A minibinder and its mutants against a predicted methyltransferase

The target was a predicted methyltransferase from Gammaproteobacteria, possibly a single domain of it: MSFYEDRIFPHVMEWGARPFRRSCAEVMAYAQGRVLEIGVGTGANLRNYPEAVTEVIGIEPSDAMLQIAHERLQQTKSAFRWELQQADARSLPFETASFDTVVAILVFCTIPDPERAAAEAFRALKPGGRLVFFEHVVSPDSGLARWQHRINPTWRKLACGCEINRDTRSLFERAGFRFENIKAWQHPKIVSIAASVIAGVGVRP

The starting minibinder had this sequence: QPNLSIDNPEDIAQLAIITFESMVRYEMYHPGGDGLSADEIREEIVADALREARKAGFDQYDADHLREVYTAVFGNN

This is the structural model for those sequences.
């Protein structure tokens, strides 16, 4: 990984995601039981898990991010058991139907071949299990969507491969999730092309 | 590897975000690039980013620092 990806981008991510903190905490309150967090990053969301969560397995392809997350968890008294490991969301090293909840916070915008990752998240969930998500998405406003497509190559450089213009709602539907709730909005205090988000809960039927 | 003269990673991260916001503003006001060269466009963006960095309290950095950030984050490939 490059110097930027390893040394600078963790700070970009933490600073850039600050306006989302409350909304992420709100949606993560739906998590329960044995949780898989895809793209745990620096562990910034680990503090959001409610008492209903008993165990969190966090996966992240970046060793630099995992070191930060591991240090964060060691400095924090957690009510849940936890394990962090390097893994690829497109080929999860977990059995079918082994998790009560899968959590995806600002990660499906970054995963190459997100169709495979969504299928793996679905497979890893128990029937009735929940996908809890908060994601950047392409705007439903056609004008803003055109801006997102135009600036996406530059955004990818800042955001280390995140695609600002994905239709992740449709992605989750094609993977077989049925939404218990889903909200889409233009988040305040974020540059407009990155402010289009979805959050909610999908269920493996 | 970038040869950045800024040694504070948190400052580099904030300057990268400021520079990105300047790039978006440039695209908003100059659709199609207005016939400027890539170097000329970079200098306009760097100048705007420097103004915003000053507003954010980064008085210790100059255009050369902002150009280093621009190049290290956005200028590769």
């Amino acid at each position: 990984m490059s110097f930027y990806e390893d040394r600078i981008f963790p700070h970009v991510m933490e600073w850039g995601a600050r306006p989302f903190r409350r909304s992420c905490a709100e949606v993560m309150a739906y998590a329960q039981g044995r949780v898989l967090e895809i793209g745990v990053g620096t562990g910034a969301n680990l503090r959001n898990y409610p008492e209903a969560v008993t165990e969190v397995i966090g996966i992240e392809p970046s060793d630099a991010m995992l070191q930060i997350a591991h240090e964060r968890l060691q400095q924090t008294k957690s009510a849940f058991r936890w394990e962090l490991q390097q893994a690829d969301a497109r080929s999860l090293p977990f059995e079918t139907a082994s998790f009560d909840t899968v959590v995806a916070i600002l990660v499906f915008c970054t995963i190459p071949d997100p169709e495979r990752a969504a299928a793996e998240a679905f497979r890893a969930l128990k029937p009735g299990g929940r996908l809890v998500f908060f994601e950047h998405v392409v705007s439903p406003d056609s004008g803003l969507a055109r801006w997102q497509h135009r600036i996406n190559p530059t955004w990818r450089k800042l955001a280390c491969g995140c695609e600002i213009n994905r239709d992740t709602r449709s992605l989750f539907e094609r993977a077989g999730f049925r939404f218990e709730n889903i909200k889409a909005w233009q988040h305040p205090k974020i540059v407009s092309i990155a402010a289009s988000v979805i959050a909610g809960v999908g269920v493996r039927p | 590897q970038p040869n950045l003269s800024i040694d504070n990673p948190e400052d580099i991260a904030q300057l990268a975000i400021i520079t990105f916001e300047s790039m978006v503003r440039y695209e908003m006001y100059h659709p199609g690039g207005d016939g400027l060269s890539a170097d000329e466009i970079r200098e306009e963006i760097v100048a705007d980013a420097l103004r915003e960095a000053r507003k954010a309290g980064f008085d210790q950095y100059d255009a050369d620092h902002l150009r280093e950030v621009y190049t290290a984050v956005f200028g590769n490939n």

All the structures and binding effects described here were predicted by computation, and none was measured.

The first mutant, F74L, was a poorer predicted binder than the starting design, which remained the parent. In the binder's third helix, Phe74 had rested against the target's Thr154 and Leu158, with a backbone hydrogen bond to Lys157. The mutant could not be placed reliably, so its contacts were unknown, but leucine may have been too small to cover that patch.

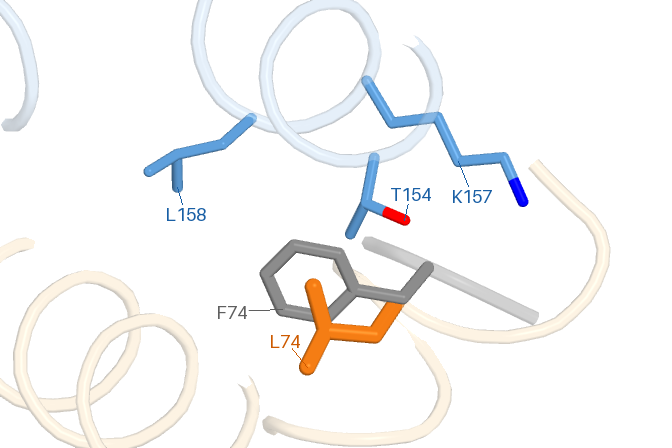
F74L beside target Thr154, Lys157 and Leu158, with the old side chain gray, the new one orange and target residues blue. These views use one predicted model apiece and draw its polar contacts as dashes; only those that persist from model to model count as bonds in the text.

With I17A, in the first helix, predicted affinity decreased sharply. Ile17 had lain against the target's Val12 and Trp15, and the alanine mutant gave no trustworthy model of the complex. A lone methyl group probably could not fill the space between those hydrophobic residues, and isoleucine stayed.

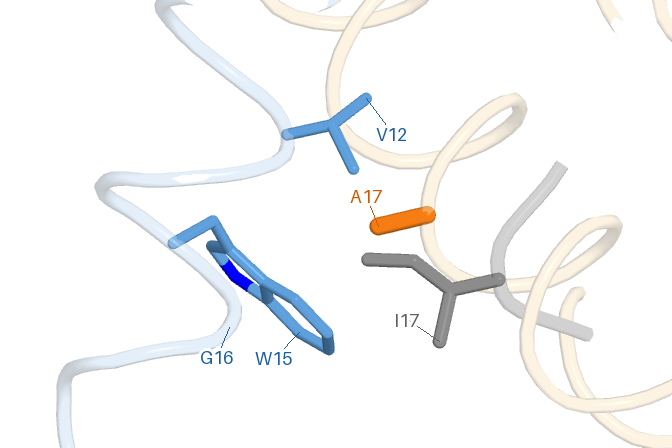
I17A with target Val12, Trp15 and Gly16.

F20L, one turn farther along, was predicted to destabilize the complex greatly. Phe20 had nestled among Ile151, Thr154, Trp155, Leu158 and Ile193 of the target, whereas the mutant's binding mode was uncertain. Since leucine is also hydrophobic, the size and flat shape of the ring seemed to matter.

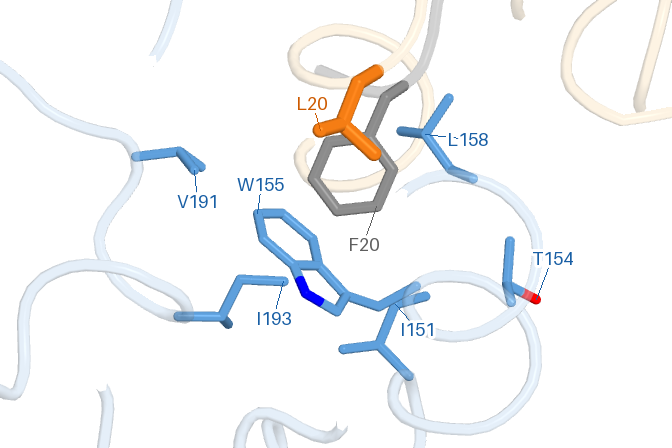
F20L among target Ile151, Thr154, Trp155, Leu158, Val191 and Ile193.

P9L was predicted to boost binding, and this mutant became the parent. Near the beginning of the first helix, Pro9 had only grazed the target's Arg7, Ile8 and His11, while leucine settled against His11. Its longer reach plausibly turned a marginal contact into useful packing.

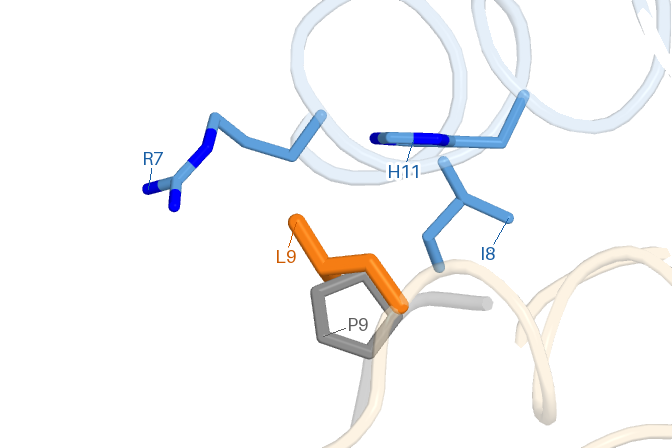
P9L near target Arg7, Ile8 and His11.

On that background, I12M gave a poorer predicted binder and was dropped. Both side chains reached from the first helix to the target's Ile8, so the contacts alone did not explain the difference. Flexible methionine may have paid a higher price for being held still.

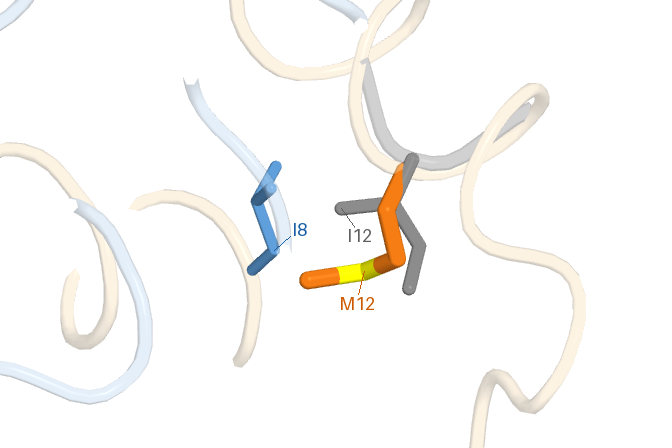
I12M next to target Ile8.

Predicted affinity increased with G75I, in the third helix, and the mutation was carried forward. Gly75 had made no consistent contact, and isoleucine merely brushed the target's Lys157. Elsewhere, binder Asn77 gained packing against target Tyr4 and a hydrogen bond to the Lys157 backbone, and binder Leu9 reached target Arg7, while binder Phe74 lost its hydrogen bond and packing with Lys157. The benefit may have been indirect, with the replacement of a flexible glycine repositioning the binder's tail.

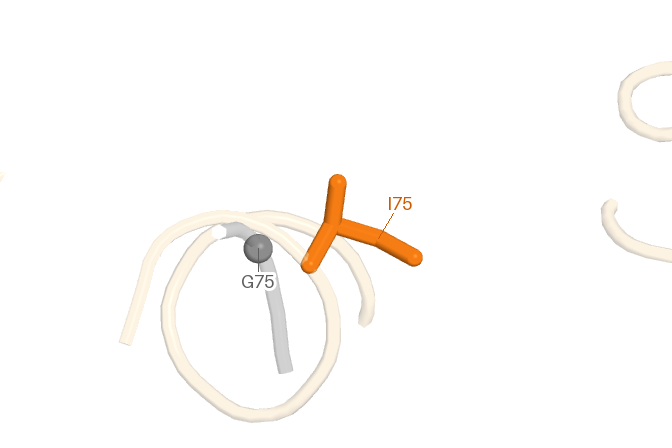
G75I, with no target residue near enough to be drawn.

Y29R, late in the first helix, was predicted to stabilize the complex, and it joined P9L and G75I in the parent. Neither tyrosine nor arginine engaged the target steadily. Nearby, however, binder Pro31 came to rest on target Trp147 and formed a backbone hydrogen bond to Arg150, while binder Glu27 moved its packing from Trp147 to target Ile151. The gain perhaps came from an adjustment of the helix end and the loop after it.

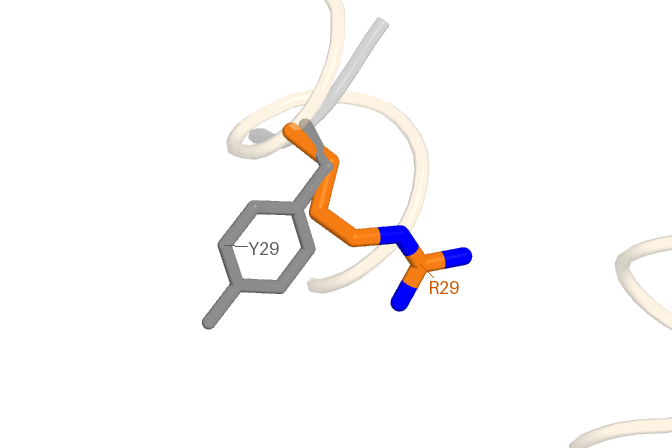
Y29R, with no target residue within drawing range.

E10L was predicted to diminish binding and was set aside. Like glutamate, leucine at this first-helix position lay against the target's His11, although the distant binder Glu27 lost touch with target Ile151. A polar side chain may have suited this side of the histidine better, even though no hydrogen bond was seen there.

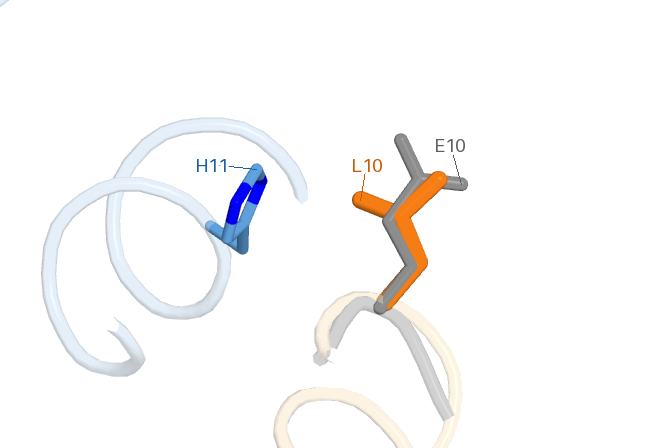
E10L beside target His11.

M23I left predicted affinity essentially unchanged, and the parent kept methionine. Either residue reached from the first helix to the target's Thr154, suggesting some freedom in hydrophobic shape. Binder Glu27 again lost its contact with target Ile151, so that loss alone was unlikely to explain the E10L result.

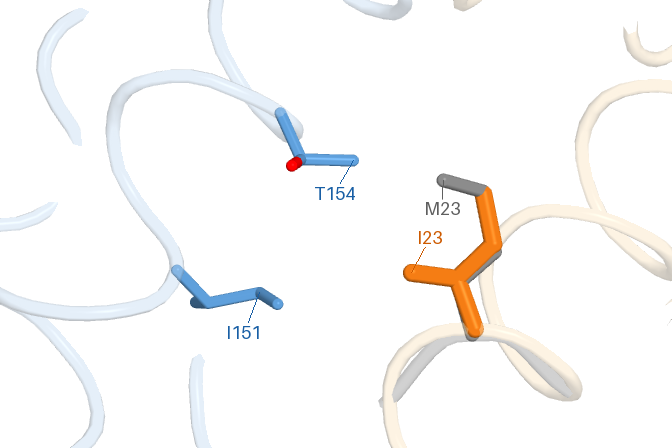
M23I with target Ile151 and Thr154.

The L9R mutant was a far poorer predicted binder. In the parent, Leu9 lay against the target's Phe3, Arg7 and His11. Arginine touched Arg7 and Ile8 instead, bringing its positive charge close to that of Arg7. Repulsion, together with the lost packing, was the likely cause, and leucine was retained.

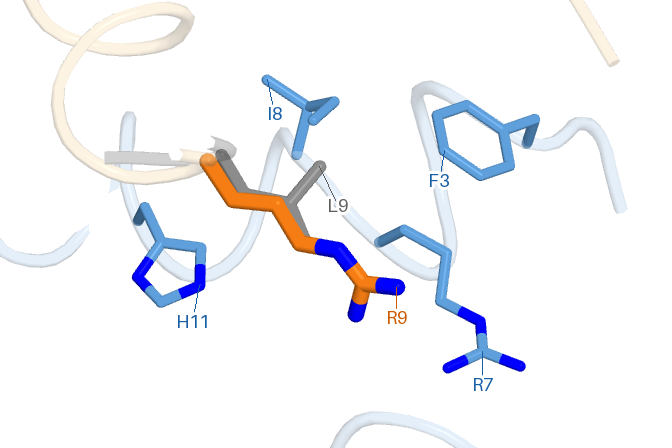
L9R among target Phe3, Arg7, Ile8 and His11.

With L4M, in the binder's opening loop, predicted affinity decreased, so the parent stood. Leu4 had just skimmed the target's Ile8, and methionine found no lasting partner, while binder Val73 picked up a contact with target Leu158. These small changes offered no clear explanation.

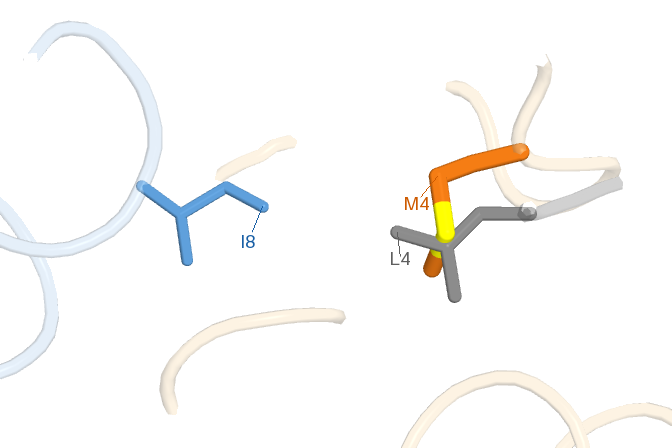
L4M near target Ile8.

I12Y was predicted to destabilize the complex and was not kept. Tyrosine preserved isoleucine's contact with the target's Ile8, while binder Leu4 gained target Phe3 and binder Asn77 lost target Tyr4. Taken with I12M, this suggested that compact, branched isoleucine fitted better than a longer or bulkier side chain.

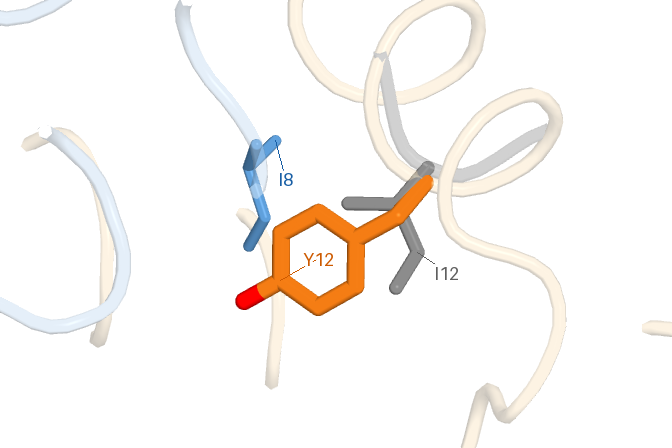
I12Y next to target Ile8.

Q1I, at the binder's amino terminus, made a poorer predicted binder. Gln1 had leaned on the target's Phe3, whereas isoleucine turned to Tyr4 and Ile8, and binder Pro2 also came away from Phe3. The new hydrophobic contacts apparently did not repay those losses, so glutamine stayed.

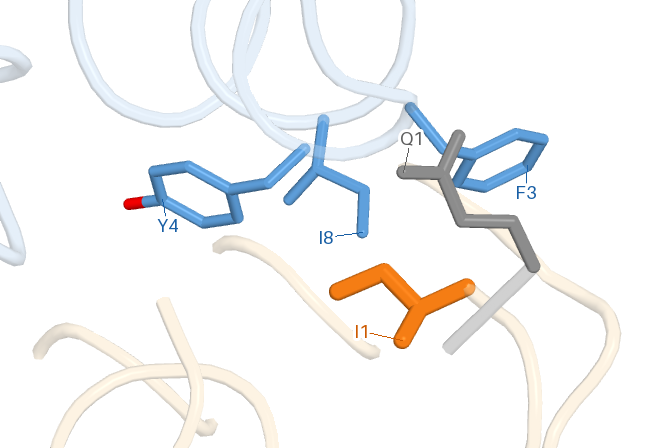
Q1I with target Phe3, Tyr4 and Ile8, the old binder overlaid on the new pose.

P2V was predicted to diminish binding, leaving the parent as it was. Valine met the target's Phe3 just as proline had, and binder Val73 gained target Leu158, so the contacts did not account for the decline. Proline's rigid ring may have helped to organize the opening loop.

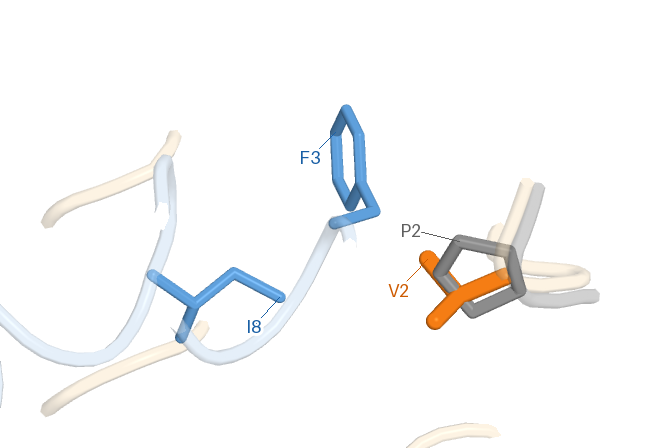
P2V beside target Phe3 and Ile8.

With E10I, predicted affinity decreased steeply. Where glutamate had touched the target's His11, isoleucine touched both His11 and Ile8, and the binder shifted on the target. Binder Ile6, Leu9 and Ile18 gained contacts with target Phe3, Ile8 and Trp15, respectively, while binder Pro2, Leu9 and Ile12 lost theirs with Phe3, Arg7 and Ile8. Both hydrophobic replacements for Glu10 had thus fared worse, and isoleucine's branching next to the backbone may have made it the more disruptive.

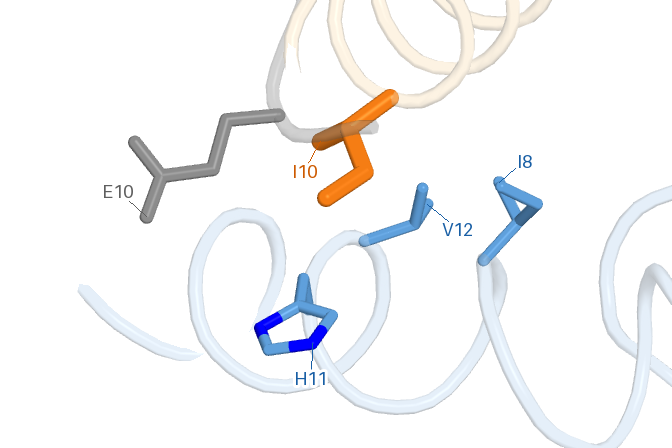
E10I with target Ile8, His11 and Val12.

The best design overall carried P9L, Y29R and G75I, and was a far better predicted binder than the start: QPNLSIDNLEDIAQLAIITFESMVRYEMRHPGGDGLSADEIREEIVADALREARKAGFDQYDADHLREVYTAVFINN

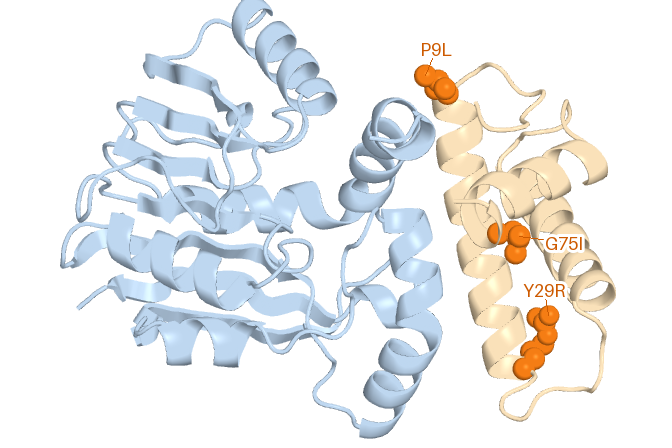
The whole final complex, with the target pale blue, the binder pale orange and the side chains that differ from the start as orange spheres.

For this target, the predictions favored a binder whose first helix presented well-fitted hydrophobic side chains. Phe20 needed its aromatic ring in the patch around target Trp155, Ile17 its bulk against target Val12 and Trp15, and Leu9 its uncharged reach beside target Arg7 and His11. Branched Ile12 and aromatic Phe74 supported them, while position 23 accepted methionine or isoleucine. Binder Glu27 formed a modelled salt bridge with target Arg150, though no mutant tested it.

Around that core, the predictions favored keeping the binder's Gln1, Pro2, Leu4 and Glu10, and placing arginine at 29 and isoleucine at 75, where the benefits seemed indirect. They argued against shrinking the main hydrophobic side chains, putting a positive charge next to target Arg7, or trading binder Glu10 for a branched hydrophobic residue.